Biochemist: The target is a DUF4253 domain-containing protein from Cyanophyceae: MMKHMDLNQAFNQIRTLGTNGINCDVTTENIIERLSTWSKNFEFDVLEIDYATVKLAFKTMPKELRKFCEEVYEFCPDTIDQGYGCLMDLIEIAEAHGQQIPPENLELMEGLDPDSDDFGLEVMQRDLLRTKTLTLWWD

The starting nanobody, numbered sequentially along its chain, is: EVQLVESGGGLVQPGGSLRLSCVGSGRTSRIKAMGWYRQAPGQEPEFLARIDRTGSAEYADSVKGRFTISRDLAKSTVYLQMDYLKPEDTAVYYCNALFRVGNLEAWGQGTQVTVSS

This is the structural model for those sequences.
């Protein structure tokens, strides 16, 4: 909270844990290289690191956010395929168990066609702007 | 489709111990944390514990020091070790999964724990 992990500290922790996306052919060094490349284009802190997860907090947003989201999808397919692109499925599961759906989920989907090919990317863009965070996972 | 199956419930004497298991299957990459709730007849569900993928655990005050949540690093499996059980711990215990997007959840079918002489 008082100080975020600087980039070199984050890279050391990623190496120590061996954070990777082996299920998606993403190595520990691929993750470090991608974060290093992103750090040349926008400012962020690393908030969380585990075996197959990295969470970022944006200080500045990428200038071409839609293209950035496409990069995220290519690098971390589960963000769309098991995350933002599946929002309707997740809502159905939660409703079947009686959860009152948090209203921000409806806002993320407002005006979007859930069957469109880019539904997940649109939802991702909206959520990144709202939360100023991005979680990557490869398990 | 994510499925959660609890096991390990049963009858135990006061002061005894029990270990519950919850096995997640299906698209478990959708899950960011797993946890336990319980519900006694006529009562509201009560949060007990949750553990995320980093191993960071959170507990309700009512069970701190008696219950321990843990996870199997190789599987989507979590455990609840319950020590010093009291009759008041009698309830159906439910496994819960918190999804990575939307703060949306899934639940298991529950396992009965009965603490009685």
């Amino acid at each position: 909270m008082m100080k975020h992990m600087d980039l070199n500290q984050a890279f050391n922790q990623i190496r120590t844990l061996g954070t990777n996306g082996i299920n998606c052919d993403v190595t520990t060094e691929n993750i470090i290289e991608r974060l290093s490349t992103w750090s040349k284009n926008f400012e962020f802190d690393v908030l969380e690191i585990d075996y197959a997860t990295v969470k970022l907090a944006f200080k500045t947003m990428p200038k071409e956010l839609r293209k950035f989201c496409e990069e995220v999808y290519e690098f971390c397919p589960d963000t769309i395929d098991q995350g933002y692109g599946c929002l309707m499925d997740l809502i159905e599961i939660a409703e079947a168990h009686g959860q009152q759906i948090p209203p921000e989920n409806l806002e993320l989907m407002e005006g979007l066609d859930p069957d469109s090919d880019d539904f997940g990317l649109e939802v991702m863009q909206r959520d990144l702007l709202r939360t100023k965070t991005l979680t990557l996972w490869w398990d | 489709e994510v499925q959660l199956v609890e096991s390990g419930g049963g009858l135990v004497q006061p002061g005894g111990s029990l270990r519950l298991s919850c096995v997640g299957s299906g698209r478990t990459s959708r899950i960011k944390a797993m946890g336990w709730y319980r519900q006694a007849p006529g009562q509201e569900p009560e949060f007990l514990a949750r553990i995320d993928r980093t191993g960071s655990a959170e507990y309700a005050d009512s069970v701190k020091g008696r219950f321990t949540i843990s996870r199997d690093l190789a599987k989507s499996t979590v455990y609840l070790q319950m020590d010093y059980l009291k009759p008041e711990d009698t309830a159906v215990y439910y496994c819960n999964a918190l999804f990575r997007v939307g703060n949306l959840e899934a639940w298991g079918q529950g396992t009965q724990v009965t603490v009685s002489s």

Structural biologist: All the structures and binding effects here are computed, and none is measured.

Biochemist: What do R53K and T54G do together in the binder's CDR2?

Structural biologist: The mutant ranks higher, so both carry forward. Lysine keeps arginine's salt bridge to target D139 and also lies against that residue, while glycine gives up most of threonine's contact with target D50. Either mutation could be responsible.

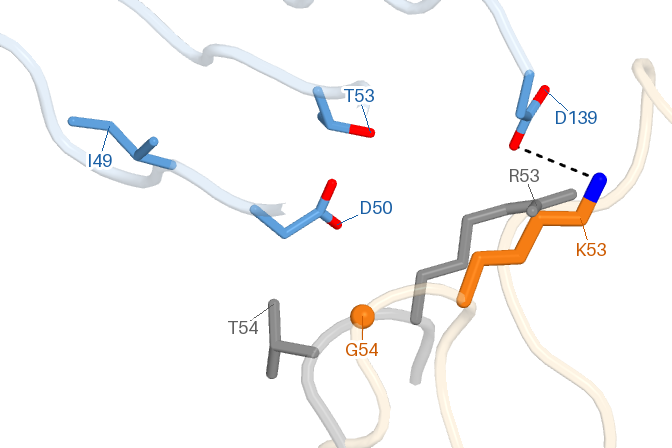
R53K and T54G near target D50 and D139, with old side chains gray, new ones orange and target residues blue. Throughout, dashed lines are the polar contacts of just the one model drawn; the discussion ignores those that don't recur across predictions.

Biochemist: And F99E, in CDR3?

Structural biologist: Computed binding goes down sharply. The phenylalanine rests on L90 and I93 of a target helix, and with glutamate the complex cannot be modelled reliably. A charge probably suits that greasy surface poorly.

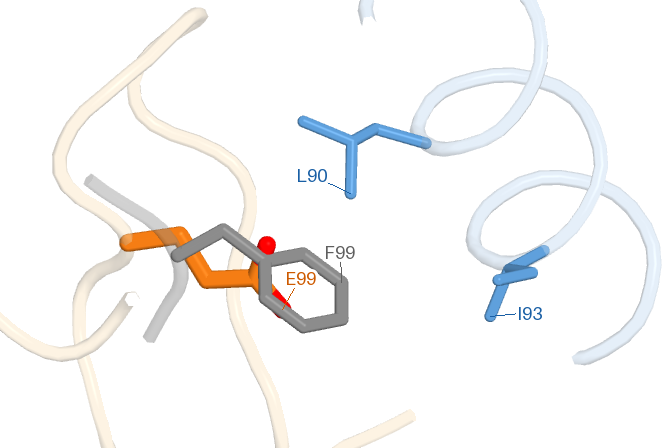
F99E beside target L90 and I93.

Biochemist: What about R30L, in CDR1?

Structural biologist: It is superior by the score and becomes the best design so far. Leucine keeps arginine's packing against target Q82, C86 and L90, though not its hydrogen bond to Q82 or salt bridge to D89. Binder R27 now pairs with D89, and V2 reaches target I93 and H97. Binder S29 loses its backbone bond to target W137, K53 its salt bridge, and W107 its contact with H97. Perhaps a nonpolar side chain suits this patch once a neighbor handles the charge.

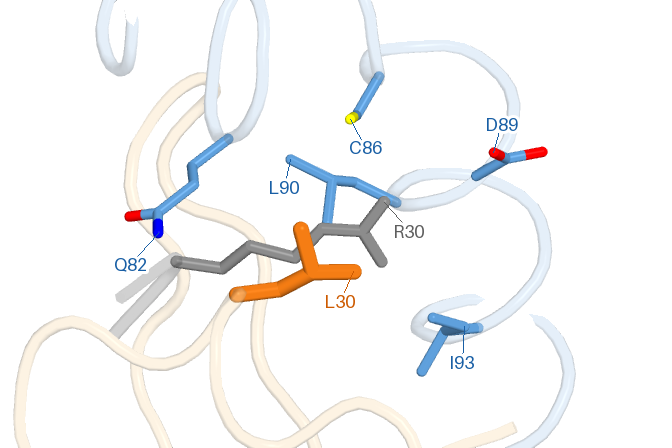
R30L with target Q82, C86, D89, L90 and I93.

Biochemist: How do L30M, K53R, R100F and V101I fare in combination?

Structural biologist: They rank lower and are dropped. Methionine retains only target L90 of leucine's partners. In CDR3, phenylalanine keeps target W137 and adds T135, but forfeits arginine's salt bridge to D139. Binder R53 bridges to D139, I101 adds W137, and R27 and S29 bond to target Q82. The losses at 30 and 100 may outweigh these gains, but nothing isolates them.

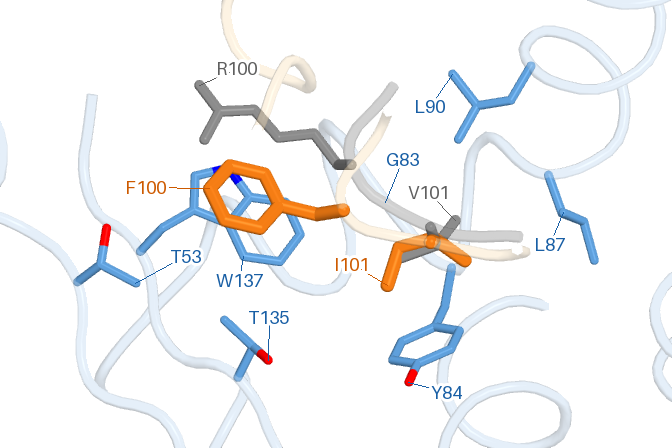
V101I and R100F with target G83, Y84, T135 and W137.

Biochemist: Does D52T in CDR2 make a difference?

Structural biologist: It ranks about level and is not kept. Threonine replaces a negative charge close to target D50 with a hydrogen bond, and binder S56 bonds to D50 too. That looks favorable, so the contacts don't explain the tie.

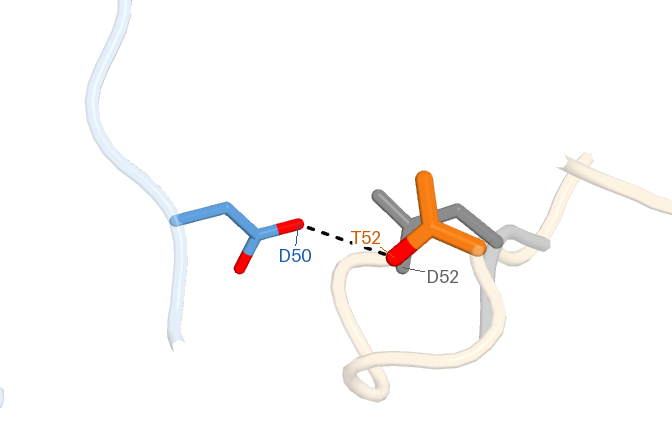
D52T next to target D50.

Biochemist: What happens with R100I and E105L?

Structural biologist: This mutant is far inferior by the score. Isoleucine still touches target W137 but cannot pair with D139, while leucine preserves the backbone hydrogen bond to target Q99. Binder K53 regains its bridge to D139 and S29 bonds to target Q82, without rescuing the design. Losing the arginine is a plausible cause, though E105L may contribute.

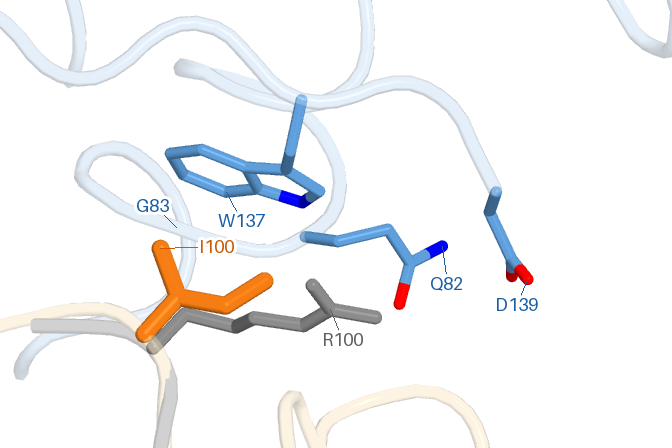
R100I among target Q82, G83, W137 and D139.

Biochemist: And N103V with L104Y, in CDR3?

Structural biologist: Computed binding drops steeply, and no dependable arrangement emerges. Binder N103 normally bonds through its backbone to target Q99, while L104 nestles among target L90, I91, A94 and I101. Tyrosine may be too large and polar for that hollow, but the valine could also matter.

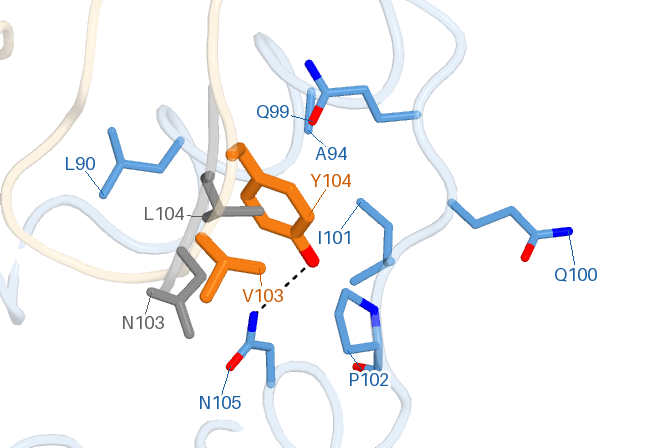
L104Y and N103V near target L90, A94, Q99 and I101.

Biochemist: What about R100Q with N103D?

Structural biologist: The pair ranks lower. Aspartate keeps the backbone bond to target Q99. Glutamine stays against target W137 but loses the salt bridge to D139, which binder K53 picks up. This again suggests that position 100 needs its positive charge, although the added aspartate may share the blame.

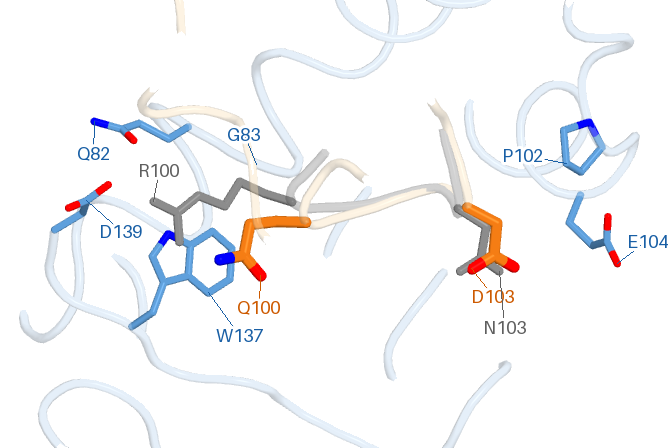
R100Q and N103D with target P102, E104, W137 and D139.

Biochemist: How does S56D do, in CDR2?

Structural biologist: Computed binding is essentially unchanged, and serine stays. It has no lasting target contact in this design, whereas aspartate puts a like charge near target D50. As at position 52, charge beside D50 seems to matter little.

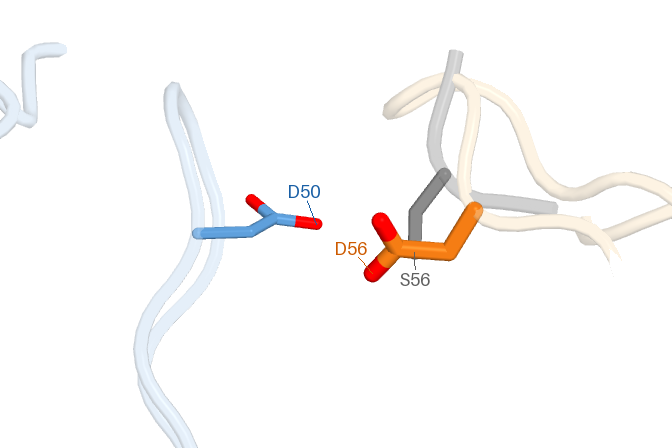
S56D near target D50.

Biochemist: And V101I by itself?

Structural biologist: It ties by the score, so valine remains. Isoleucine keeps the contacts with target G83 and Y84 and extends to L87 and L90. There appears to be room for the extra carbon, but no reward.

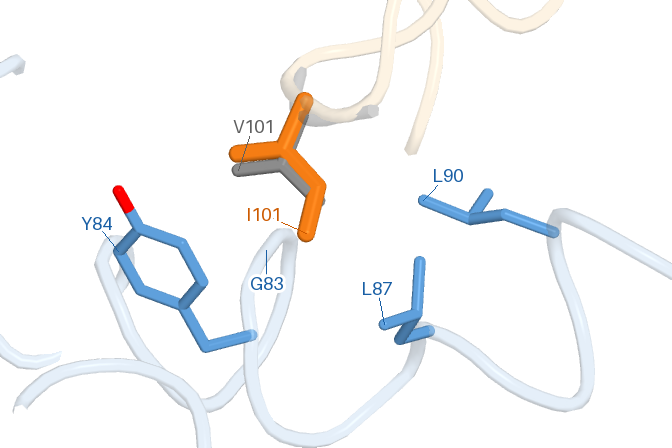
V101I against target G83, Y84, L87 and L90.

Biochemist: What comes of S29T, R100L, G102N and L104I together?

Structural biologist: The mutant ranks far lower, and its placement on the target is uncertain. Binder S29 only grazes target Q82, but the other mutations alter R100 with its salt bridge, G102 with its backbone bond to target N105, and L104 in its hollow. Any of them could unsettle the interface.

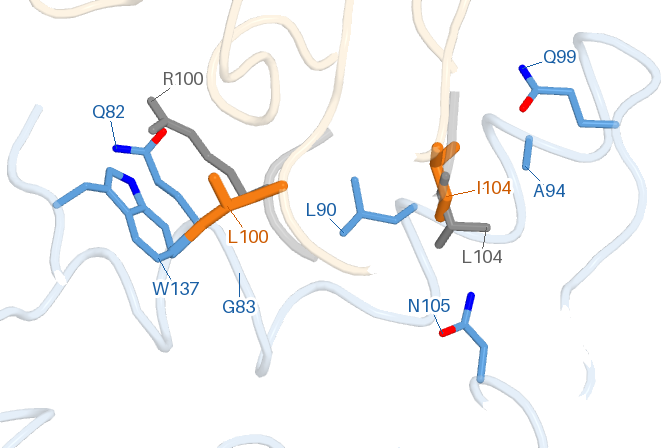
L104I and R100L with target Q82, L90, A94 and W137.

Biochemist: And L30Y with E105P?

Structural biologist: Computed binding goes down heavily, with no trustworthy model of the complex. Tyrosine may crowd leucine's site on target Q82, C86 and L90. Proline lacks an amide hydrogen and restricts the backbone, which could disrupt the bond from binder position 105 to target Q99. The two effects cannot be separated.

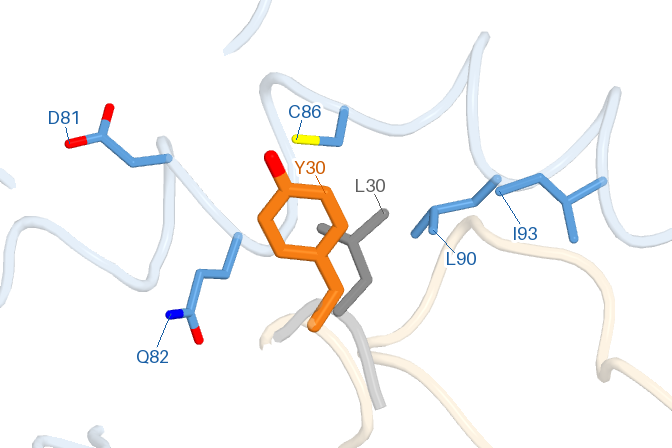
L30Y laid onto the earlier design's pose, beside target Q82, C86 and L90.

Biochemist: What about S29E, M34R, D52T and K53R?

Structural biologist: Together they rank higher, giving a new best design so far. In CDR1, glutamate lies against target Q82, which serine barely reaches, and neither residue at 34 makes steady target contact. Threonine bonds to target D50, and arginine, like lysine, leans on D139. D52T alone is neutral, so the gain presumably involves the others or their combination.

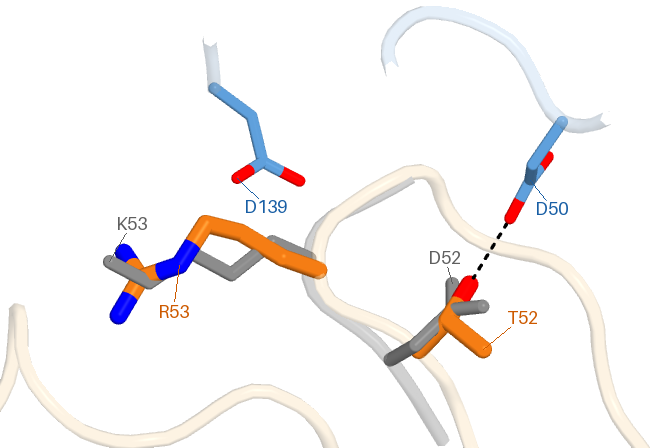
K53R and D52T with target D50 and D139.

Biochemist: How does that design respond to E29D, A57I, L98A and G102L?

Structural biologist: It ranks much lower. The shorter aspartate hardly reaches target Q82, and binder positions 57 and 98 have no steady target contact before or after. Leucine at 102 meets target L87, N105 and L108, but glycine's backbone bond to N105 is gone. Binder R100 gains a bond to the backbone of target D139, while R27 loses target D89 and L104 loses target I101. Replacing glycine may displace the loop, though the other mutations cloud that inference.

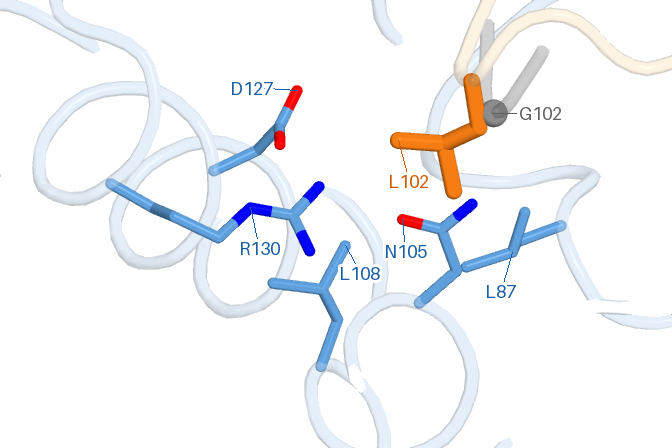
G102L near target L87, N105 and L108.

Biochemist: And R53H?

Structural biologist: The score puts it about even, so arginine stays. Histidine also rests against target D139, although binder R100 loses a hydrogen bond to target Q82. Position 53 seems fairly tolerant.

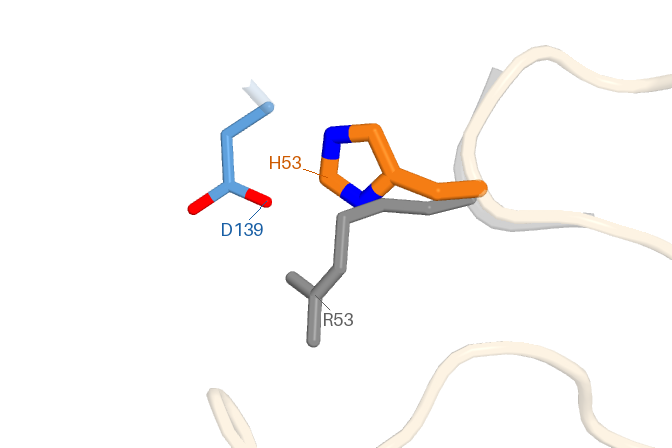
R53H beside target D139.

Biochemist: What does F99W do?

Structural biologist: It is greatly inferior by the score. Tryptophan covers target L90 and I93 as phenylalanine does, while binder R100 loses its packing against target Q82. The larger ring may nudge CDR3, but these contacts hardly account for so large a fall.

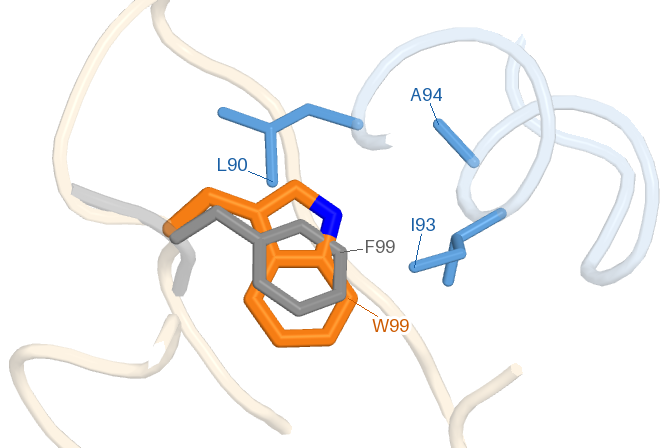
F99W against target L90, I93 and A94.

Biochemist: Which design is best overall?

Structural biologist: The one carrying S29E, R30L, M34R, D52T and T54G, with position 53 back to arginine. It ranks far higher than the start, and its interface is predicted with confidence: EVQLVESGGGLVQPGGSLRLSCVGSGRTELIKARGWYRQAPGQEPEFLARITRGGSAEYADSVKGRFTISRDLAKSTVYLQMDYLKPEDTAVYYCNALFRVGNLEAWGQGTQVTVSS

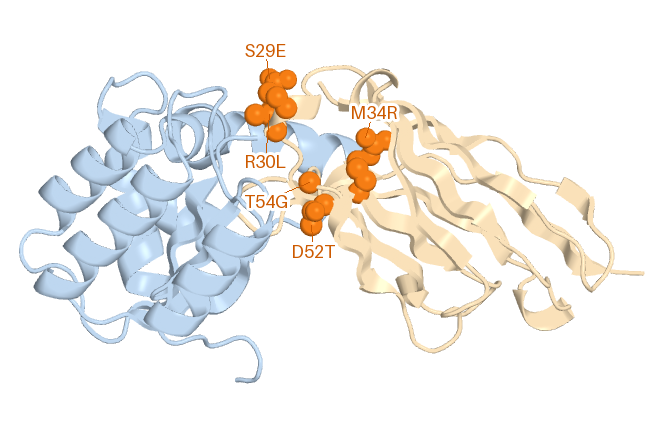
The final complex, with the target pale blue, the binder pale orange and side chains that differ from the start as orange spheres.

Biochemist: So what does this target want from a binder?

Structural biologist: The predictions favor nonpolar side chains of the right size on the target's helical surface around L90: leucine at binder position 30, phenylalanine at 99, valine or isoleucine at 101, and leucine at 104. Charged partners flank them, with binder R27 pairing with target D89, and R100 lying on target W137 while bridging to D139. CDR3 also supplies backbone bonds, from G102 to target N105 and from N103 and E105 to target Q99. CDR2 appears more forgiving.

The clearest things to avoid are glutamate and tryptophan at binder position 99. Every mutant replacing R100, G102 or L104, or putting tyrosine at 30 or proline at 105, also ranks lower, though always with other mutations present. Extra contacts alone do not ensure better computed binding.